Shaping an antibody against a Providencia helix-turn-helix protein

A tryptophan in a loop, next to a helical surface bearing methionine and tyrosines, marks our site on a helix-turn-helix protein from Providencia. The binder is an antibody Fv. All structures here are modeled, so every effect on binding is a prediction rather than a measurement.

Target: MMKNREINIRFGMYVQYMRKHKGISGAEFARRLNVSQQQVSRYEKGVTTVNLLMMEKIINALELRWDEFIHQIIYAESPSWLRVRSRTVERKIPMNNQH

Starting antibody: VH: QVQLVQSGPEVKKPGTSMKISCKASGFDFEFYAVQWVRQARGQRLEWIGWINAYFGKTNYAQKFQERVTITRDMSTSTAYMELSSLRSEDTAVYYCAAIDMFPLDKDYWGQGTLVTVSS VL: DIQMTQSPSSLSASVGDRVTITCRASQSIRSYLNWYQQKPGRAPKLLIYAASRLGSGVPSRFSGSGSGTDFTLTISSLQPEDFATYYCQQVYSDTYTFGQGTKLEIK

Predicted complex (target, then binder):
């Protein structure tokens, strides 16, 4: 049975979105992470699951905030076709009402 | 400049099809979903369907399920909505709207396309 | 499809008034509700998303509340530019639904 990969895809899309927003090329991002440009592409497409260490490197390399990442990826409310639709993610969503 | 530009007005006969384009510019199309909404003169907004630009996934309102096809072309950043078997009740202004996946607090609307179905 | 019912269908109010518009869903939609403003001859504009979160560039006099089936849009001090029709939309299911609209007229 194939695993649900939606969280990896949402994370990868967020990484690419923020990289482009900050004007950072894929080649420059790969250099900051000390990985190939091909590996950056795999992260951004959600093909590769990132571990916690690599996630920290990505967040630091793009100068992102952990609280904003958690808000956008885990707790963000989005159109149903874009959100991660696992029961675990749904149990965490009530915290989005804390503003 | 961020904008959605729709194709021009159409006058159609019953039983034919129409297809509206919605071209996005000024943003990365892959990070959006596009919904299609219509409004007959003096009437409420009526949701037709959406397409996720990145995945190409679609869903349609039950009312339109048998007659509507929504597509997109990533190379031109354009969404399309085709409605077949047109009737006079399909006369309306048709809108496309894009919602930014990140952040989720913004949308962009096309200018609207008037489609008139008459004999 | 989930049905959305707005109340009232229309109302008249004066500048400075506090205005409340309600929206009811036929089943729980949690907090997956948007509010839109539409002026005559114009496309709708997002005001509120996720039931209570302010859209980009929307004045703070607009607020939304509710969860489950009952939702409220509030304008705390009505301004002349708030003359419009207001729609709620559920974005909980795979097939979205608008309410029928509430026309707000300025006395």
């Amino acid at each position: 049975m194939m695993k649900n990969r939606e969280i990896n895809i949402r994370f990868g899309m967020y990484v690419q979105y923020m990289r482009k927003h900050k004007g950072i090329s894929g080649a420059e991002f790969a250099r900051r992470l000390n990985v190939s440009q091909q590996q950056v592409s795999r992260y951004e497409k959600g093909v590769t699951t990132v571990n916690l260490l690599m996630m920290e490197k990505i967040i630091n390399a793009l100068e992102l905030r952990w609280d904003e990442f958690i808000h956008q990826i885990i707790y963000a409310e989005s159109p149903s076709w874009l959100r991660v639709r696992s029961r675990t993610v749904e149990r965490k969503i009530p915290m989005n009402n804390q503003h | 400049q961020v904008q959605l530009v729709q194709s021009g007005p159409e006058v159609k006969k019953p039983g034919t099809s129409m297809k509206i384009s919605c071209k996005a510019s000024g943003f990365d199309f892959e990070f959006y979903a596009v919904q299609w909404v219509r409004q007959a003169r003096g009437q409420r907004l009526e949701w037709i369907g959406w397409i996720n630009a990145y995945f190409g996934k679609t869903n349609y309102a039950q009312k339109f399920q048998e007659r509507v096809t929504i597509t997109r072309d990533m190379s031109t950043s354009t969404a399309y909505m085709e409605l077949s078997s047109l009737r006079s009740e399909d006369t309306a202004v048709y809108y496309c709207a894009a919602i930014d996946m990140f952040p989720l607090d913004k949308d962009y609307w096309g200018q609207g396309t008037l489609v008139t179905v008459s004999s | 499809d989930i049905q959305m019912t707005q109340s009232p269908s229309s109302l008249s109010a004066s500048v400075g008034d506090r205005v409340t518009i309600t929206c009811r869903a036929s089943q729980s939609i949690r907090s997956y509700l948007n509010w839109y403003q539409q002026k005559p001859g114009r496309a709708p504009k997002l005001l509120i998303y996720a039931a209570s979160r302010l859209g980009s560039g929307v004045p703070s006099r607009f607020s939304g509340s509710g969860s489950g089936t009952d939702f409220t849009l509030t304008i705390s001090s009505l301004q002349p530019e708030d003359f419009a029709t207001y729609y709620c939309q559920q974005v909980y299911s795979d097939t979205y639904t608008f309410g029928q609209g509430t026309k707000l007229e300025i006395k």

H: and L: mark the antibody's heavy and light chains, each numbered sequentially; unprefixed residues belong to the target. Each mutant is built on and compared with the baseline, the best design so far.

For H:F31N + L:A50Y, the predicted binding outlook is negative. H:F31, in CDR-H1, rests against M13, Q16 and Y17, while L:A50 only grazes E77. The mutant cannot be placed reliably. Small, polar asparagine may cover that helical patch poorly, though the added tyrosine could also be responsible.

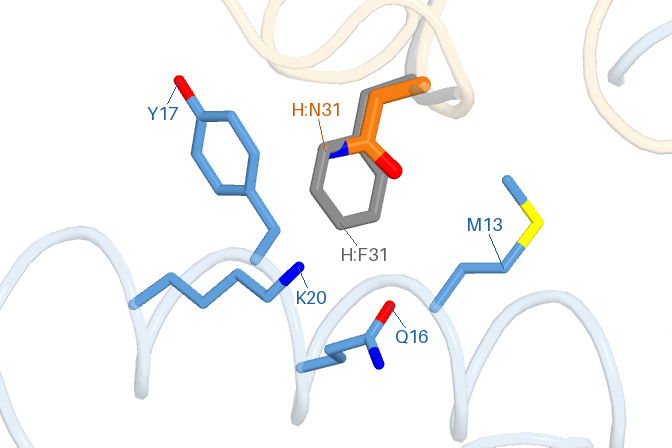
H:F31N overlaid on the baseline pose near M13, Q16, Y17 and K20, with the old side chain gray, the new one orange and target residues blue. In every panel, a dashed line is a polar contact in that particular model; the text counts only contacts that most of the models share.

Predicted binding under H:F55D + H:I99G is improved. In CDR-H2, a phenylalanine against I9 becomes an aspartate at the fringe of R83 and R85, where negative charge plausibly fits. In CDR-H3, glycine trades a faint contact with P79 for faint ones with W81 and L82. The pose shifts, bringing H:A33 against L82, H:Q35 against W81 and H:W50 against S80. Removing isoleucine's bulk may let the loop settle in. Both mutations enter the baseline.

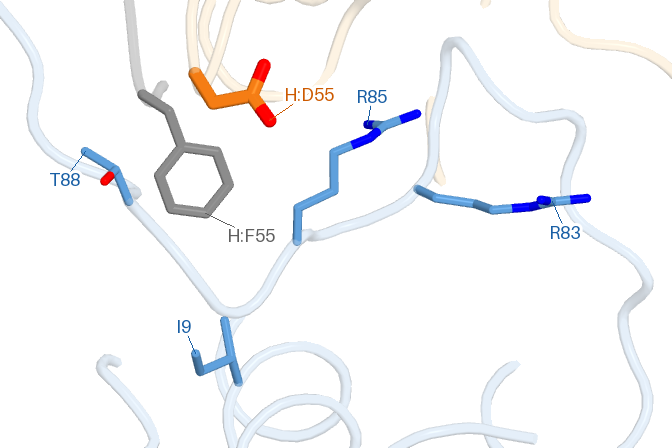
H:F55D with I9, R83, R85 and T88.

H:K57D + H:A97M is predicted to underperform the baseline. H:K57 lies against R85 despite their like charges, and aspartate instead forms a salt bridge with R91. Methionine loses H:A97's slight touch on W81. The pose moves: H:Y54 and H:D100 gain contacts, but H:F31 leaves Y17, H:A33 leaves L82 and H:Q35 leaves W81. The lost packing may outweigh the better charge pairing.

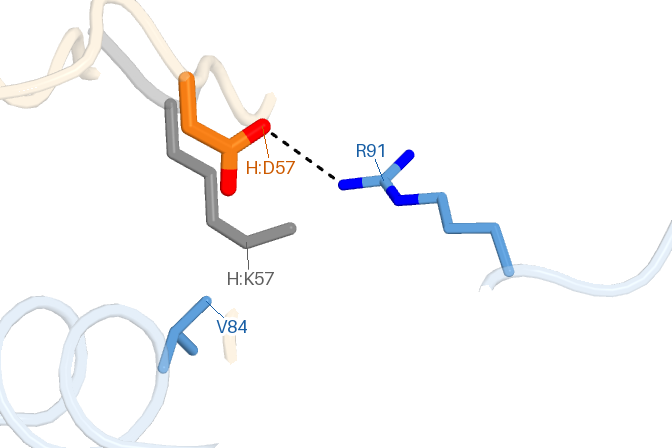
H:K57D with V84 and R91, the old binder overlaid on the new pose.

The computed outlook for H:D28E + L:R53Q is strongly negative. H:D28, in CDR-H1, forms a salt bridge with K20, and L:R53 just reaches H71. No dependable pose emerges. Glutamate keeps the charge but adds length, which might spoil the bridge; the light-chain change could matter too.

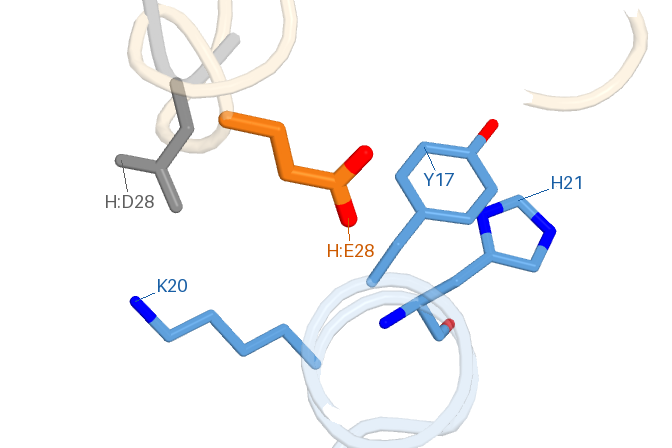
H:D28E with Y17, K20 and H21.

Modeled binding under H:K57R + H:A97T is severely impaired. Arginine keeps a positive charge beside R85, and threonine adds bulk near W81, but the resulting pose is too uncertain to read. Both charges have now fared poorly at H:57, each alongside a larger residue at H:97, so crowding there is one possible common cause.

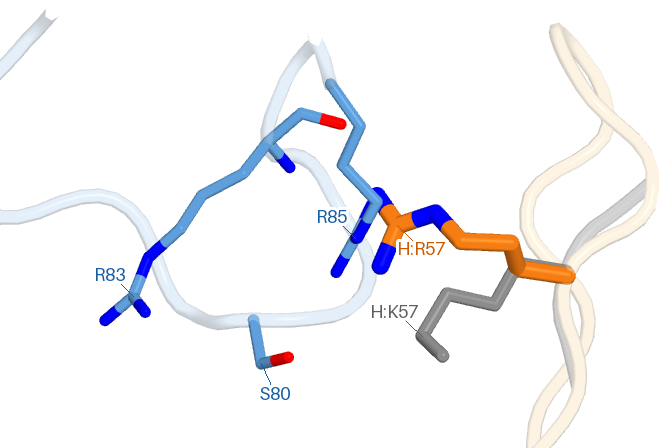
H:K57R overlaid on the baseline pose near S80, R83 and R85.

H:M101I + L:R53Y is expected to fall far below the baseline. H:M101, in CDR-H3, nestles among M13, L82 and V84, whereas L:R53 is peripheral. The model finds no trustworthy arrangement. Isoleucine is still hydrophobic, but branching near the backbone may fit this patch badly. A second poor result involving L:R53 leaves that residue under suspicion too.

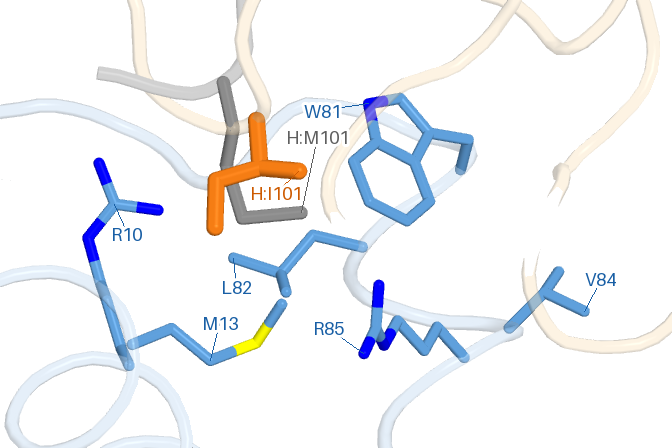
H:M101I with R10, M13, W81, L82, V84 and R85.

For H:E30D + H:A33P, the predicted outlook is very poor. Within CDR-H1, H:E30 brushes M13 and Q16, while H:A33 sits against W81 and L82. The mutant's placement is unresolved. Aspartate shortens a marginal side chain; proline removes a backbone NH and could distort the surface that meets W81.

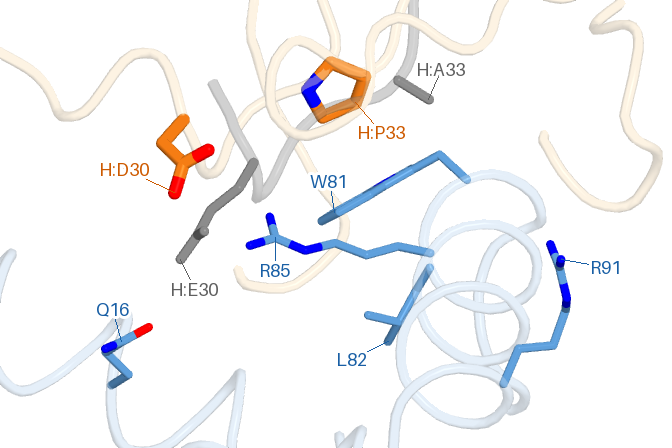
H:E30D and H:A33P with Q16, W81, L82, R85 and R91.

Predicted binding under H:D55Q + L:Y32N is greatly impaired. Glutamine removes the negative charge near R83 and R85, and asparagine removes the CDR-L1 ring lying against E77 and P79. Either loss could weaken the hold on the target loop, and without a credible pose we cannot tell which.

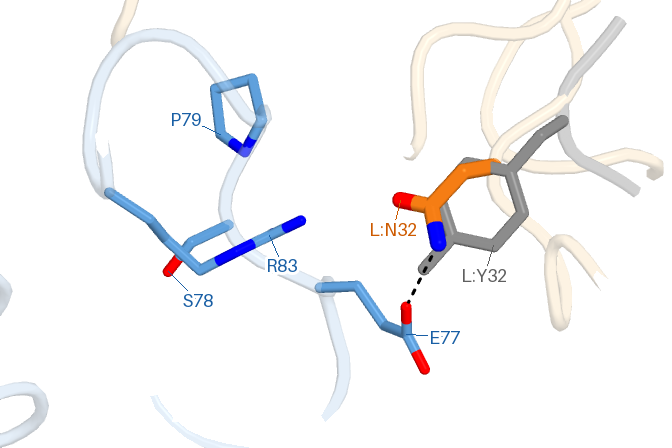
L:Y32N with E77, S78, P79 and R83.

L:R30Q + L:D94S is modeled as far weaker than the baseline. L:R30 makes a salt bridge with E77, and L:D94, in CDR-L3, a hydrogen bond with S80. Both replacements are polar but neutral, and the complex becomes uncertain. Polarity alone may not substitute for these charged groups.

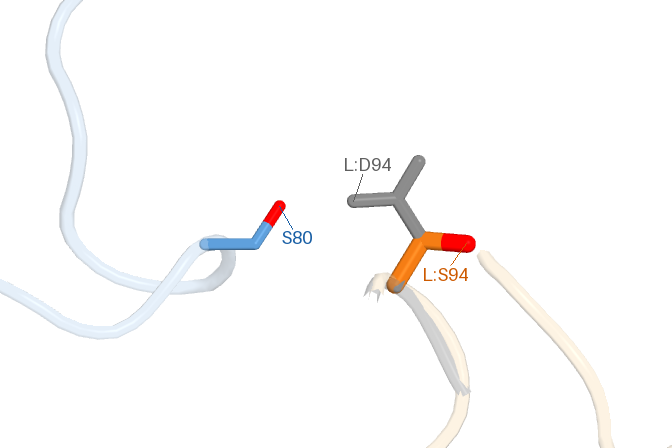
L:D94S overlaid on the baseline pose beside S80.

The computed outlook for H:A33P + L:V91I is strongly unfavorable. Proline again replaces the alanine against W81 and L82, while isoleucine enlarges the CDR-L3 valine against P79. No pose is well supported. Both spots may have little room to spare.

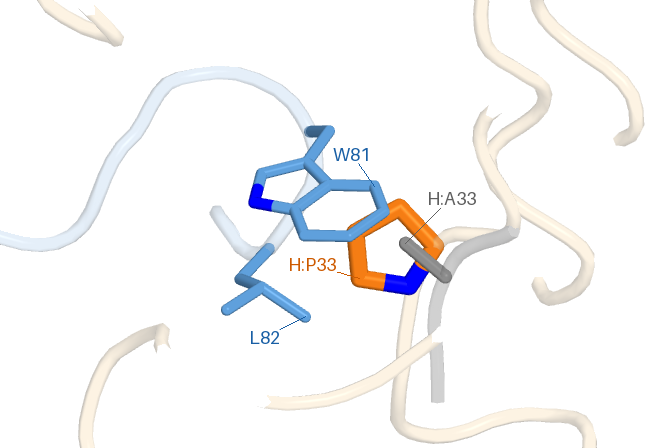
H:A33P overlaid on the baseline pose beside W81 and L82.

Modeled binding under H:M101F + L:Y96L is improved. Phenylalanine keeps methionine's partners, M13, L82 and V84, and its flat ring may fill the patch better than either methionine or isoleucine. In CDR-L3, leucine stays against W81 but gives up tyrosine's hydrogen bonds to the S80 and W81 backbone. H:E30 gains a salt bridge with K20, while H:A33 loses L82 and H:W50 loses S80. The credit is shared, and both mutations join the baseline.

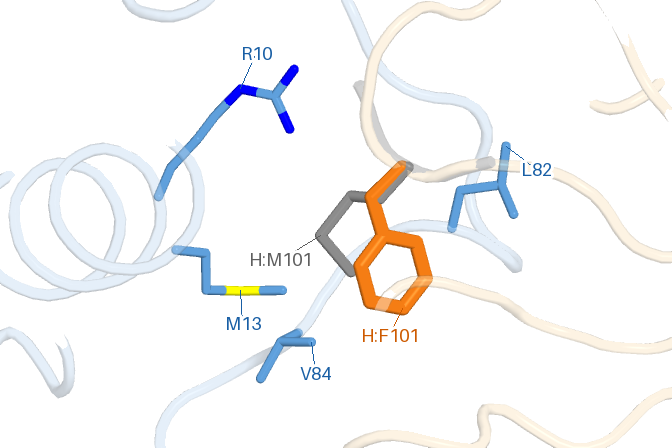
H:M101F with R10, M13, L82 and V84.

H:F102H + L:Y32F is predicted to underperform the baseline by a wide margin. H:F102, in CDR-H3, spans R10, M13, Y14, Y17 and Q72. Histidine retains packing only with R10, adding hydrogen bonds to it and to the Q72 backbone. L:F32 still meets E77 and P79 but, lacking the hydroxyl, loses hydrogen bonds to E77 and R83. The H:E30 bridge and H:F31's contact with Y17 also go. New polar contacts, including an H:D55 bridge to R85, apparently cannot compensate.

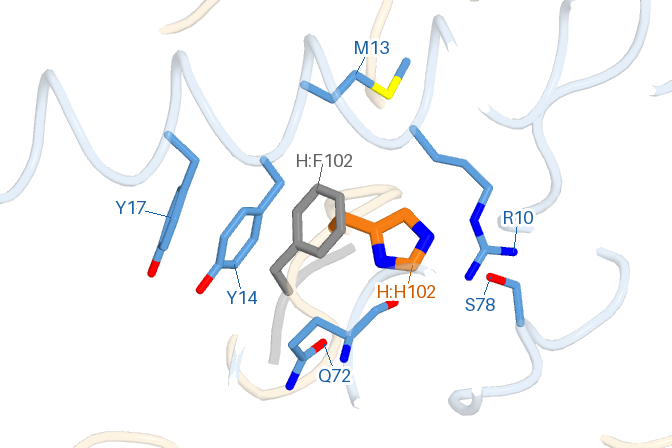
H:F102H with R10, M13, Y14, Y17, Q72 and S78.

For H:F102R + L:S93G, the predicted outlook is sharply negative. Arginine reaches M13 and Y17 but abandons R10, Y14 and Q72. Glycine, in CDR-L3, turns a glancing contact with S80 into a backbone hydrogen bond. H:D55 pairs with R85, but the bridges from H:E30 to K20 and L:R30 to E77 break. Together with the histidine result, this suggests that H:102 needs a nonpolar ring.

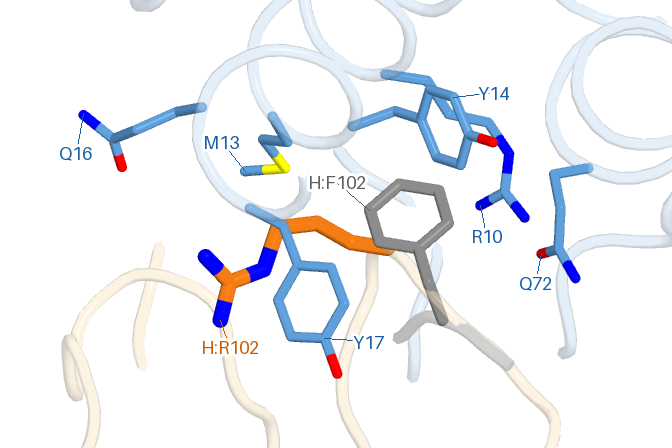
H:F102R with R10, M13, Y14, Q16, Y17 and Q72.

Expected binding under H:A33P + H:L104P is heavily impaired. One proline goes beside W81; the other replaces the CDR-H3 leucine against P79. The model cannot settle on a pose, perhaps because the loops are too constrained. H:A33P has now fared badly with three different partners, which implicates it without isolating it.

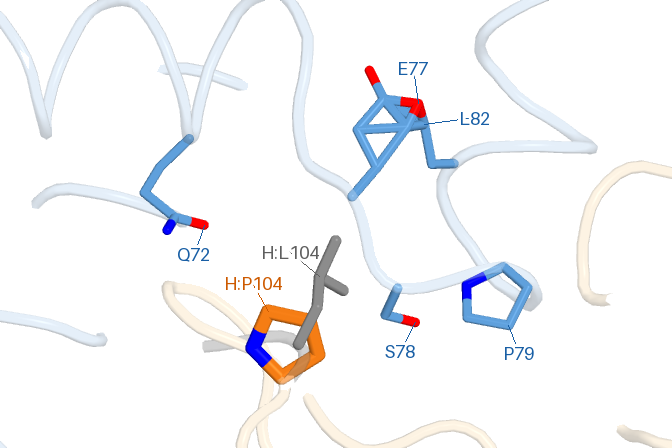
H:L104P with Q72, E77, S78, P79 and L82.

H:P103S + L:S93G is predicted to outperform the baseline. In CDR-H3, a proline skimming Y17 and Q72 becomes a serine hydrogen-bonded to Y17. H:F102's backbone hydrogen bond moves from Y17 to Q72, and H:D55 bridges to R85. L:G93, like the serine before it, hardly meets S80. The new hydroxyl and freer backbone at H:103 offer a plausible explanation, though glycine may contribute. Both mutations are kept.

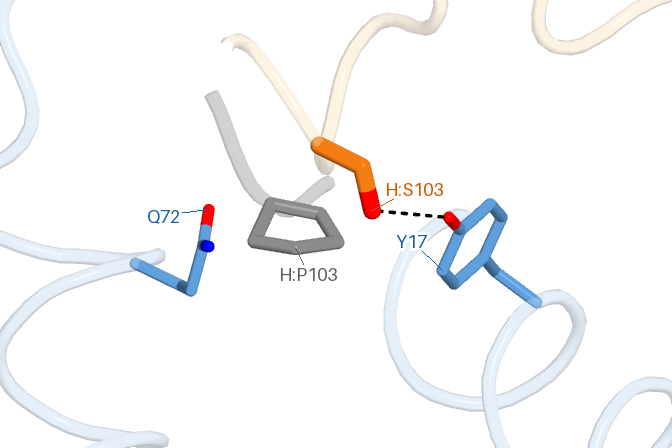
H:P103S with Y17 and Q72.

The best design overall carries H:F55D + H:I99G + H:M101F + H:P103S + L:S93G + L:Y96L. Its interface is confidently modeled, and it is predicted to bind far better than the starting antibody.

Final antibody: VH: QVQLVQSGPEVKKPGTSMKISCKASGFDFEFYAVQWVRQARGQRLEWIGWINAYDGKTNYAQKFQERVTITRDMSTSTAYMELSSLRSEDTAVYYCAAGDFFSLDKDYWGQGTLVTVSS VL: DIQMTQSPSSLSASVGDRVTITCRASQSIRSYLNWYQQKPGRAPKLLIYAASRLGSGVPSRFSGSGSGTDFTLTISSLQPEDFATYYCQQVYGDTLTFGQGTKLEIK

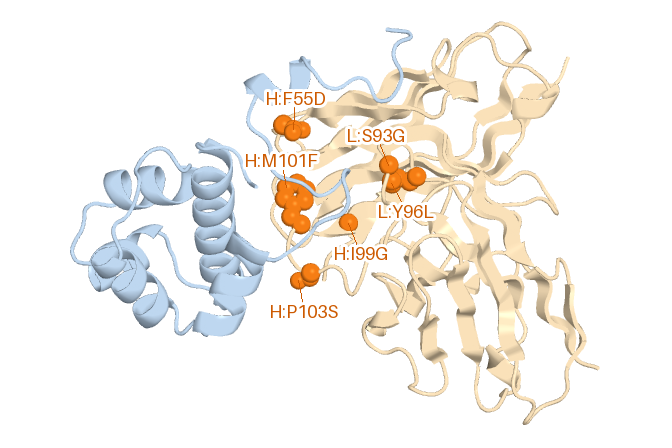
The final complex, with the target pale blue, the antibody pale orange and side chains that differ from the start shown as orange spheres.

What does this target want? With mutations always paired, the lessons are inferences, but the predictions favor a hydrophobic center: phenylalanines at H:31 and H:102 over the helical surface around M13 and Y17, and another at H:101 against M13, L82 and V84. They favor enclosing W81 with H:A33, H:Q35, H:W50 and L:L96, with small residues nearby at H:97 and H:99, and covering P79 with H:L104, L:V91 and L:Y32.

Around that center, they favor matched polar partners: H:D28 for K20, H:D55 for R85, L:R30 and the L:Y32 hydroxyl for E77, and H:D100 and H:S103 for Y17. They argue against proline at H:33, polar replacements for the central phenylalanines, neutralizing the paired charges, and gaining a salt bridge at the cost of packing.